User: How can a binder grip a largely helical surface where greasy side chains lie among polar and charged ones? The target is a STAS domain-containing protein from Streptomyces, and the binder is a nanobody.

Target sequence: MPDSVSRPTCIVEQYTSEGSWVVVVRGDLDMDTVPALREAMERAASALPVLILDVSEVSFADSTALNLLLRIHQTTTLRIAAAPAQMLRMLEVTGTDQVLNLYPSTEQACAATTR

Starting nanobody: QVQLQESGGGLVQAGGSLRLSCAASGNTEDLFIKGWYRQAPGKERELVASILLDSITDYADSVKGRFTISRDNAKNTVYLQMNSLKPEDTAVYYCAAGRIDLSAGSLFSPSSFSYWGQGTQVTVSS

Computed backbone of the complex, before any changes:
Amino acid sequence: MPDSVSRPTCIVEQYTSEGSWVVVVRGDLDMDTVPALREAMERAASALPVLILDVSEVSFADSTALNLLLRIHQTTTLRIAAAPAQMLRMLEVTGTDQVLNLYPSTEQACAATTR
Amino acid sequence: QVQLQESGGGLVQAGGSLRLSCAASGNTEDLFIKGWYRQAPGKERELVASILLDSITDYADSVKGRFTISRDNAKNTVYLQMNSLKPEDTAVYYCAAGRIDLSAGSLFSPSSFSYWGQGTQVTVSS
């Protein structure tokens, strides 16, 4: 199979679990990696009612990432799982932790029955 | 490609109320931060109120307790309810909208607002 030149991506895994689409990401969420992530999240949101973003191995996230999360939040049920301490701090200082649906783990995000 | 159109301004006596509206059109889906600024003659434009999505609000100290910002997602419209108006509230009121920009030092920095309306006059007589 041909290996085409791929753009930068943070996505390491995608799978479905009981009506939820799980996207697992690692490393940097920024202007270089967000375009591919946005496309994957938009596809997932059109396919299933719940989208789970596992951010447990994210090392960096900026305004580009946060604007993406808010955009997806407005269009589907988005659950953010396992946010590292630095990401939680960014969400807290912006107040967006009051808007986004945060879960301590992907397992808990998958098991949730509400938001 | 975003247009903001204010309405609801006018002349009112001190102690009165007005409700400003700002209707947004065009490609508005990523404009998570909305706000109202005002500019009195000879003064710099100042923040009055701002809102993130439909819940996180901020107000200038001079209007706290008297003004309320809110929005209606179905109409793509943001409102400023102004109660207990004072002559010093006389100004042109501008609607503004933008995306989140963390590099600006604060969420509701003026630099976060990429789009501005043309303004609506509010005149409060004593």
């Amino acid at each position: 199979m041909p290996d085409s030149v791929s753009r930068p991506t943070c996505i390491v895994e995608q799978y479905t679990s009981e009506g939820s689409w799980v996207v697992v990401v690692r490393g940097d969420l920024d202007m270089d990696t967000v375009p591919a992530l946005r496309e994957a999240m938009e596809r997932a949101a059109s396919a299933l009612p719940v989208l789970i973003l596992d951010v447990s191995e994210v090392s960096f996230a900026d305004s580009t990432a946060l604007n993406l999360l808010l955009r997806i939040h407005q269009t589907t049920t988005l659950r953010i799982a396992a946010a590292p301490a630095q990401m939680l701090r960014m969400l807290e200082v912006t107040g967006t932790d009051q808007v986004l649906n945060l879960y301590p783990s992907t397992e808990q995000a998958c098991a949730a029955t509400t938001r | 490609q975003v247009q903001l159109q204010e309405s609801g301004g006018g002349l009112v006596q001190a102690g009165g109320s007005l409700r400003l509206s700002c209707a947004a059109s065009g490609n508005t889906e990523d404009l998570f931060i909305k706000g109202w600024y005002r500019q009195a003659p000879g003064k710099e434009r100042e923040l009055v109120a701002s809102i993130l999505l439909d819940s996180i609000t901020d107000y200038a100290d001079s209007v706290k307790g008297r003004f309320t910002i809110s929005r209606d997602n179905a109409k793509n419209t943001v409102y400023l309810q102004m109660n207990s108006l004072k002559p010093e509230d006389t100004a042109v009121y501008y609607c503004a909208a933008g995306r989140i920009d963390l590099s600006a030092g604060s969420l509701f920095s003026p630099s976060s607002f990429s789009y501005w309306g043309q303004g609506t006059q509010v005149t409060v007589s004593s």

Expert: It has to cover the hydrophobic groups while giving buried polar groups a partner. At the start, CDR1 lies around target Arg71, CDR2 near target Gln98 and Val99, and CDR3 spans target Ser63, Asn67 and Thr94. Numbering is sequential along each chain, with no antibody scheme. All structures here, and all verdicts on whether binding rises, falls or holds, come from computation rather than measurement.

User: What would you expect from p.Leu102His in the binder's CDR3?

Expert: Expect weaker binding, likely. Leu102 rests against target Asp62, Ser63 and Met90, with a backbone hydrogen bond to Ser63. The histidine variant cannot be placed reliably, so its contacts are unknown, but a flat, polar ring may suit Met90 poorly.

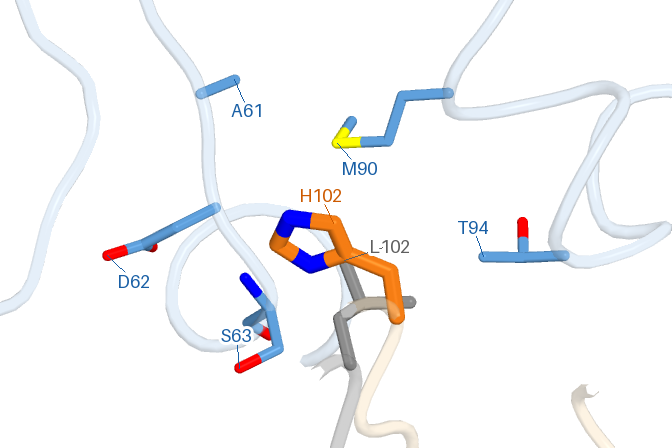
Binder p.Leu102His near target Asp62, Ser63 and Met90, with the old side chain gray, the new one orange and target residues blue. Each close-up shows one of several predicted models, with close polar atoms joined by dashes; the text counts only contacts that most of the models share.

User: Would the binder bind better or worse after p.Leu102Tyr?

Expert: Worse, by prediction, and again without a trustworthy binding mode. Tyrosine offers plenty of hydrophobic surface, so the space by target Met90 may favor leucine's size and shape. Leucine stays.

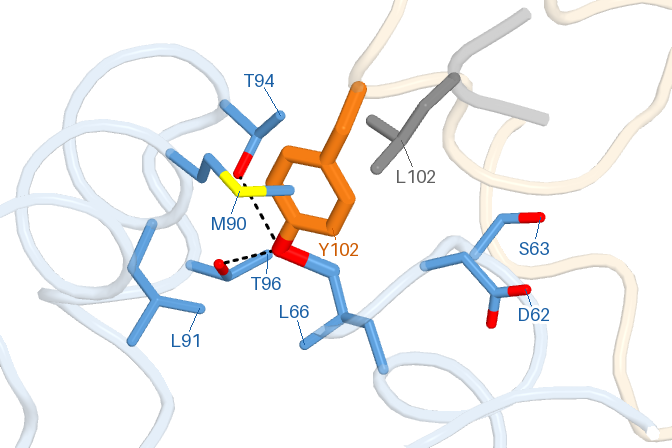
Binder p.Leu102Tyr with target Ser63, Leu66, Met90 and Thr94.

User: Tell me whether p.Asp101Phe, next door, affects binding.

Expert: It seems to: predicted binding weakens, and the starting design remains the running best. Asp101 only grazes target Ser63, and the phenylalanine variant has no dependable placement. Contacts don't explain this, though the aspartate might help shape the loop.

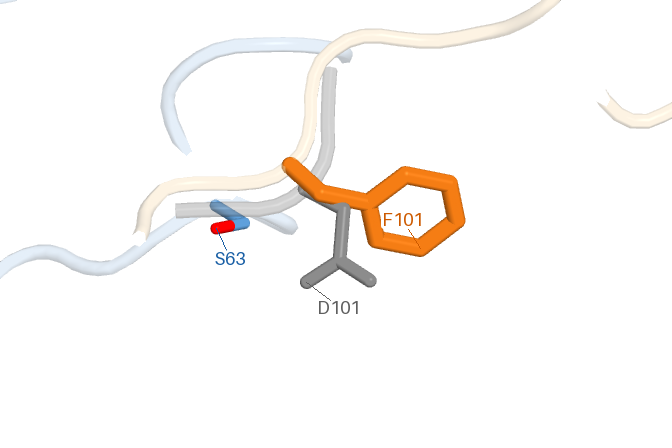
Binder p.Asp101Phe beside target Ser63.

User: Does p.Leu107Thr in CDR3 disrupt association with the target?

Expert: No, association is predicted to improve, and this variant becomes the running best. Leu107 leans on target Thr94, whereas threonine forms a hydrogen bond to that residue's backbone. A small hydroxyl-bearing side chain plausibly satisfies a polar group that leucine can only cover.

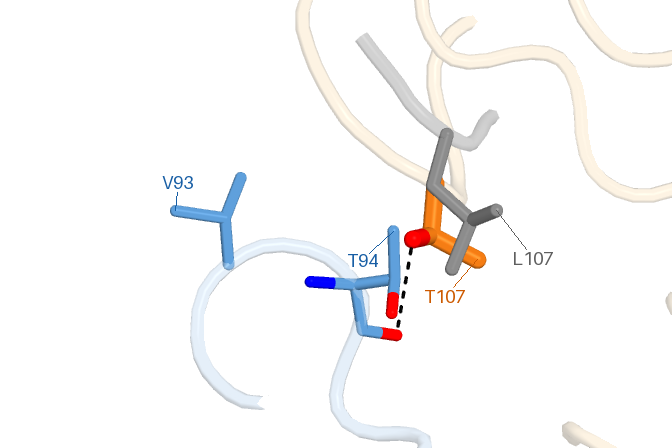
Binder p.Leu107Thr with target Val93 and Thr94.

User: Imagine a variant differing from the running best only by p.Arg99Gln. How would its affinity compare?

Expert: Its predicted affinity is higher, so Gln99 is carried forward. In the running best, this CDR3 arginine makes only glancing contact with target Asn67, while glutamine settles against it. A shorter, neutral side chain may fit more easily beside that amide.

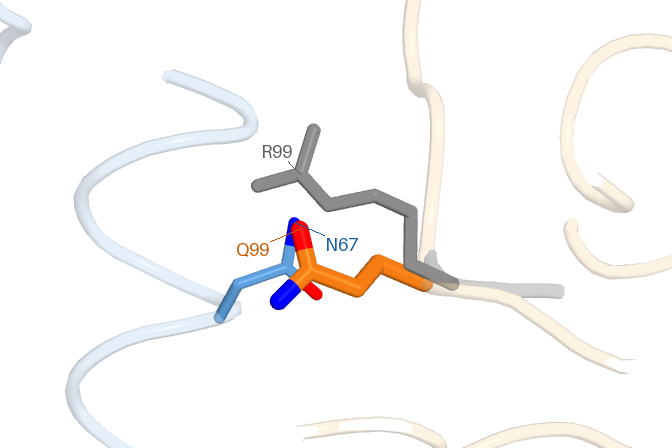
Binder p.Arg99Gln beside target Asn67.

User: Tighter or looser binding after p.Ser55Lys in CDR2?

Expert: Neither, really, in the prediction, so the mutation is not adopted here. Ser55 hardly reaches target Val99. Lysine lies against it, presumably using its hydrocarbon stem, but that contact alone brings no clear benefit.

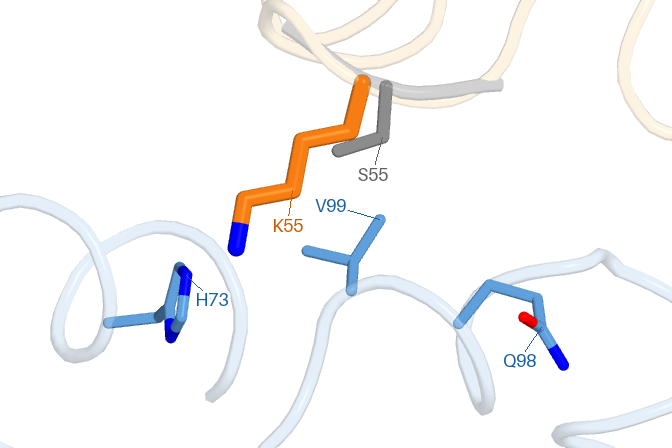
Binder p.Ser55Lys with target His73, Gln98 and Val99.

User: What would you expect from the neighboring p.Ile56Leu?

Expert: Expect roughly unchanged binding, leaving the running best as it is. Ile56 contacts target Gln98, while leucine, branching farther out, meets target Gly95. Binder Glu29 also gains a backbone hydrogen bond with target Gln74, yet the changes add up to little.

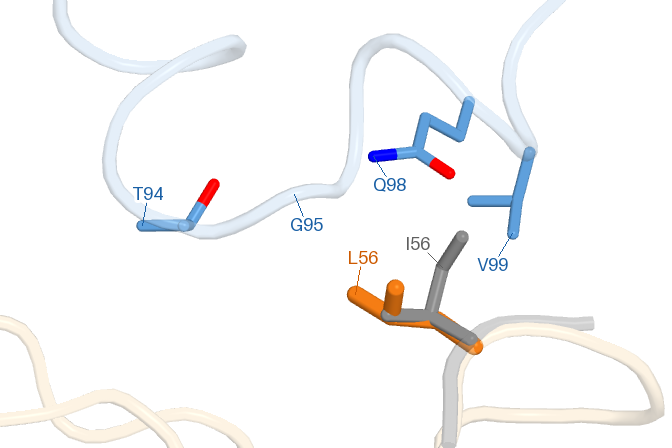
Binder p.Ile56Leu with target Gly95, Gln98 and Val99.

User: Better or worse after p.Leu102Pro?

Expert: Far worse, according to the model. Proline touches target Ser63, Met90 and Thr94, but the Asp62 contact and the backbone hydrogen bond to Ser63 vanish. Binder Thr107 gains packing against target Thr94, while binder Asp30 loses packing against target Arg71. Proline has no backbone NH and restricts the loop, which may explain the lost bond.

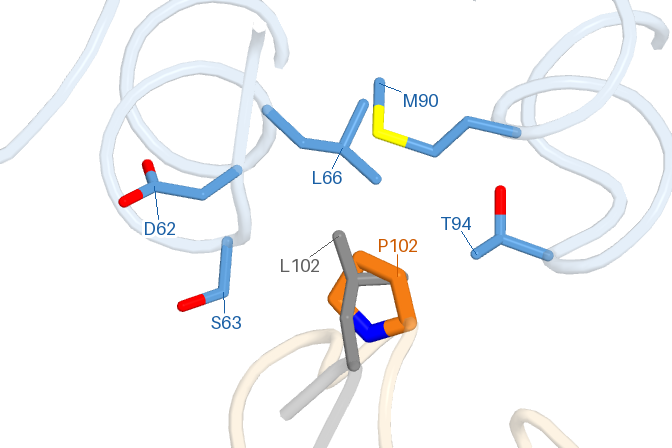
Binder p.Leu102Pro with target Asp62, Ser63, Met90 and Thr94.

User: Tell me whether p.Gln99Asn affects binding.

Expert: It seems to: computed binding weakens, so glutamine stays. Both amides sit against target Asn67, and the contacts don't separate them. With arginine also less favorable, glutamine may offer the most suitable reach for a neutral polar group.

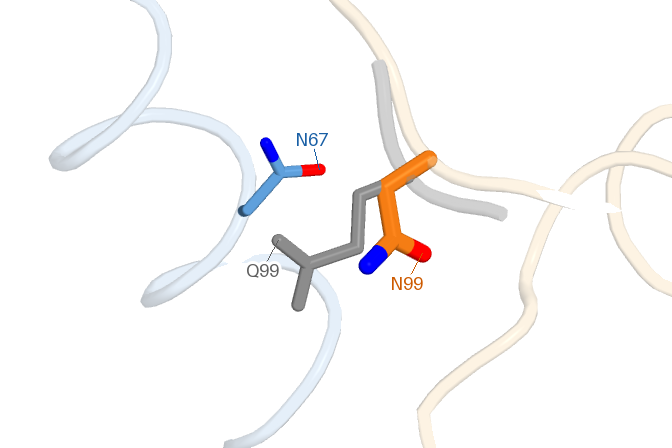
Binder p.Gln99Asn beside target Asn67.

User: Does p.Asp30Ile in CDR1 disrupt association?

Expert: Yes, the predicted disruption is severe. Asp30 lies against target Arg71 and forms a salt bridge with it. The isoleucine variant has no reliable bound arrangement, and since a hydrocarbon cannot pair with arginine's charge, losing that bridge is a likely cause.

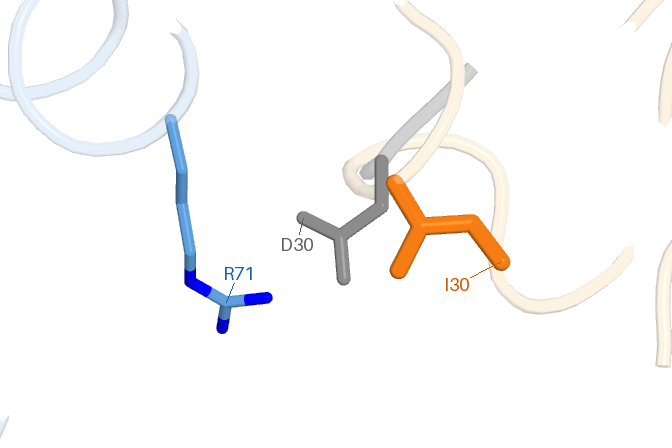
Binder p.Asp30Ile near target Arg71, with the variant overlaid on the earlier design's pose.

User: Imagine the running best with only p.Thr107Ile. How would its affinity compare?

Expert: Lower, by prediction, so threonine stays. Isoleucine touches target Thr94 but gives up the hydrogen bond to its backbone. It branches at the same carbon as threonine, yet trails it as leucine does, which points to the hydroxyl as the useful feature.

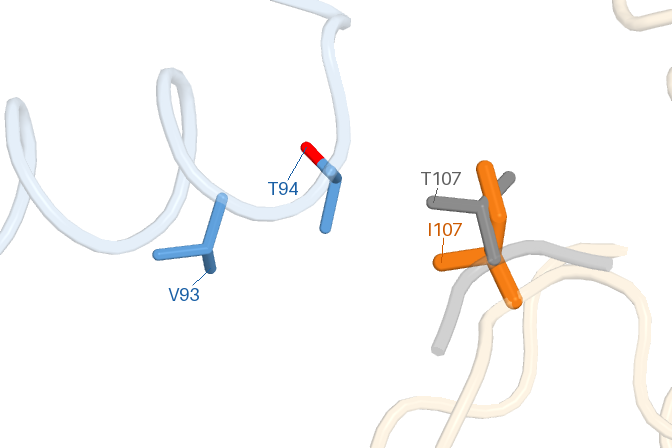
Binder p.Thr107Ile with target Val93 and Thr94.

User: Tighter or looser with p.Ser55Lys and p.Ile56Leu together?

Expert: Tighter, in the model, and the pair joins the running best. As in the single variants, Lys55 makes fuller contact with target Val99, and position 56 moves from target Gln98 to Gly95. Neither mutation helps clearly alone. Small gains may add up, or the neighbors may seat CDR2 better together.

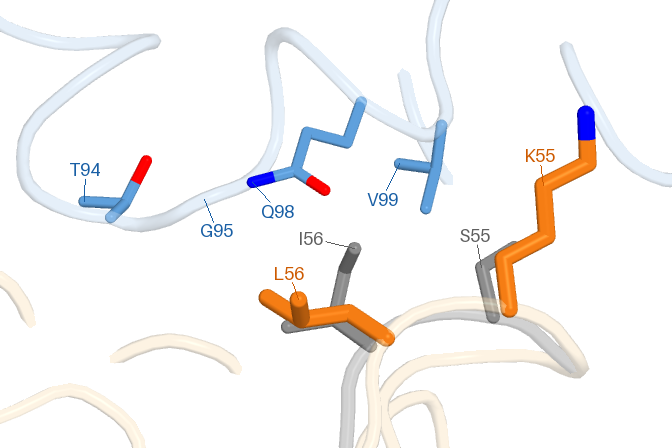
Binder p.Ser55Lys and p.Ile56Leu with target Gly95, Gln98 and Val99.

User: What would you expect from p.Phe32Leu in CDR1?

Expert: Expect weaker binding, probably. Phe32 spreads across target Asn67, Leu70, Arg71 and Gln74. Leucine keeps the others but loses Gln74, and a new contact between binder Leu102 and target Leu66 does not compensate. The broad ring seems to cover this helix face better.

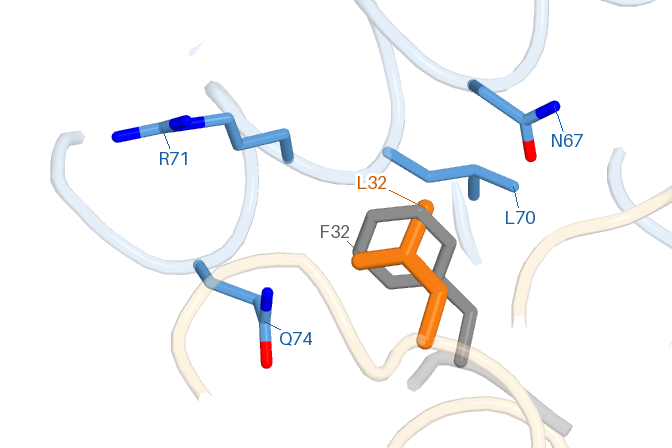
Binder p.Phe32Leu with target Asn67, Leu70, Arg71 and Gln74.

User: Better or worse after p.Phe32Gly?

Expert: Much worse, the prediction says. Glycine merely brushes target Gln74, and the binder shifts. Its Asp30 loses the salt bridge to target Arg71, while its Leu52 and Gln99 leave target Val99 and Asn67, respectively.

New contacts fail to make up for this: binder Leu53 meets target Leu70, and binder Glu29 and Lys55 form backbone-mediated hydrogen bonds with target Gln74 and Gln98, respectively. The ring appears to position the wider interface.

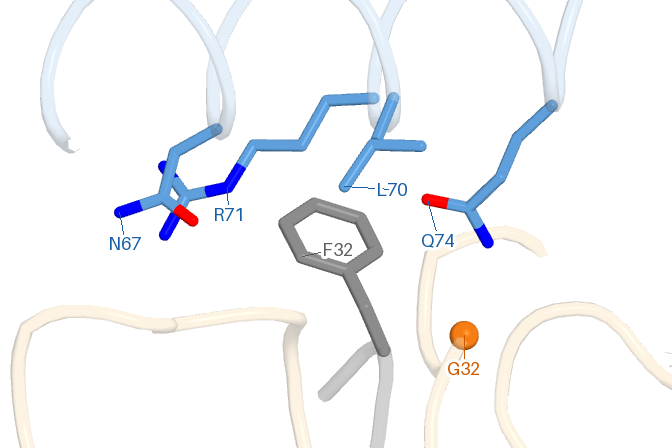
Binder p.Phe32Gly with target Asn67, Leu70, Arg71 and Gln74.

User: Tell me whether p.Phe32Leu combined with p.Ser103Ala affects binding.

Expert: It seems to: modelled binding weakens, and neither mutation is kept. Leu32 again misses target Gln74. In CDR3, Ser103 has no consistent target contact, and alanine only skims target Ser63. Since p.Phe32Leu is unfavorable alone, the alanine evidently fails to rescue it.

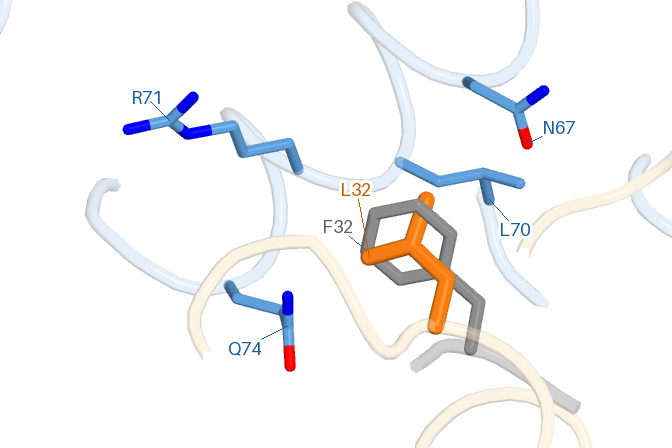
Binder p.Phe32Leu, from the variant also carrying p.Ser103Ala, with target Asn67, Leu70, Arg71 and Gln74.

User: Does p.Leu52Ile in CDR2 disrupt association?

Expert: Yes, and by a large predicted margin. Leu52 nestles against target Thr96 and Val99, while isoleucine retains only Val99. The two are equally large and similarly greasy, so shape is the likely issue: branching next to the backbone may keep isoleucine from filling this spot.

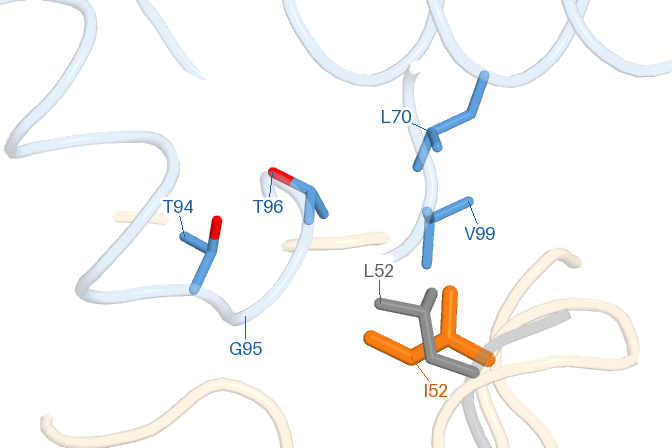
Binder p.Leu52Ile with target Leu70, Thr96 and Val99.

User: Imagine the running best with p.Phe32Leu and p.Lys55Arg. How would its affinity compare?

Expert: Predicted affinity is lower, so the running best stands. Leu32 once more lacks target Gln74. Arg55 has no lasting target contact where lysine meets Val99, and binder Leu52 and Leu53 lose that valine too. Arginine may unsettle CDR2, but its effect is not isolated from that of p.Phe32Leu.

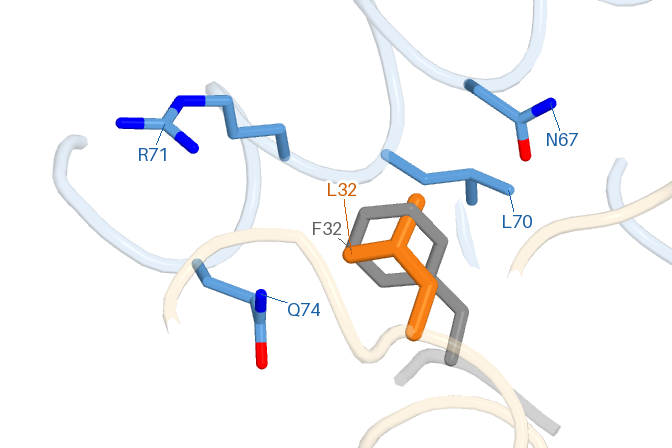
Binder p.Phe32Leu, from the variant also carrying p.Lys55Arg, with target Asn67, Leu70, Arg71 and Gln74.

User: Tighter or looser after p.Gly105Pro and p.Ser114Ala, both in CDR3?

Expert: Tighter, as computed, and both are carried forward. Neither position holds a stable contact with the target before or after, so contacts don't explain the gain. Proline might stiffen the loop in a useful shape, but neither mutation can take individual credit.

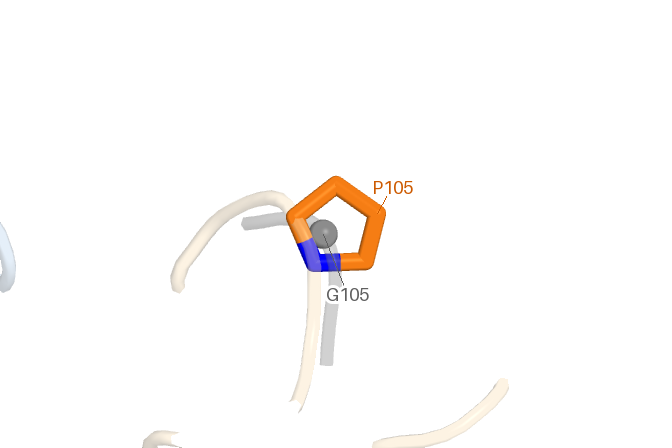
Binder p.Gly105Pro, with no target residue near enough to be drawn.

User: Which design is best overall?

Expert: That last variant, carrying p.Ser55Lys, p.Ile56Leu, p.Arg99Gln, p.Gly105Pro, p.Leu107Thr and p.Ser114Ala. It is predicted to bind far better than the starting design, with a confidently modelled interface.

Final nanobody: QVQLQESGGGLVQAGGSLRLSCAASGNTEDLFIKGWYRQAPGKERELVASILLDKLTDYADSVKGRFTISRDNAKNTVYLQMNSLKPEDTAVYYCAAGQIDLSAPSTFSPSSFAYWGQGTQVTVSS

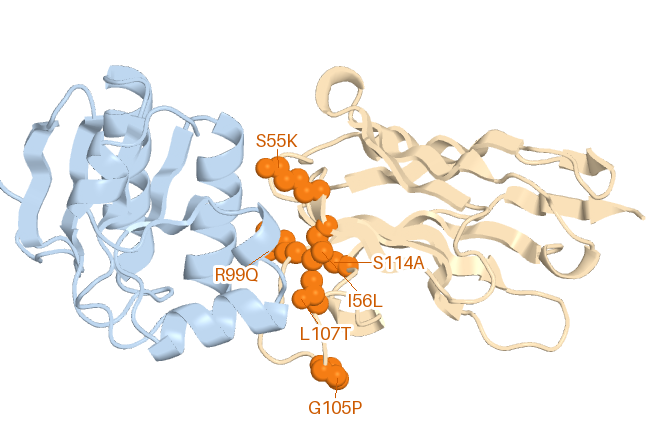
The whole final complex, with the target pale blue, the binder pale orange and side chains that differ from the start as orange spheres.

User: So what does this target want from a binder?

Expert: In CDR1, the predictions favor an acidic Asp30 paired with target Arg71, and an aromatic Phe32 covering the helix from target Asn67 to Gln74.

In CDR2, they favor Leu52 against target Thr96 and Val99, with Lys55 and Leu56 together meeting target Val99 and Gly95, although Lys55 sits near the like charge of target Arg115.

In CDR3, they favor a neutral, mid-length Gln99 beside target Asn67, an aliphatic Leu102 by target Met90 with its backbone bonded to target Ser63, and Thr107's hydroxyl at the target Thr94 backbone. Pro105 and Ala114 are favored as a pair. Binder Leu53, against target Gln74 and Val99, and Ile100, against target Leu66, Leu70 and Thr96 with a backbone bond to Asn67, also carry the interface, though neither is varied here.

The predictions argue against rings or proline at binder position 102, phenylalanine at 101, smaller side chains at 32, arginine or asparagine at 99, and purely greasy replacements at 30 or 107. At 52, even leucine's isomer is strongly disfavored, so shape needs matching as carefully as hydrophobicity.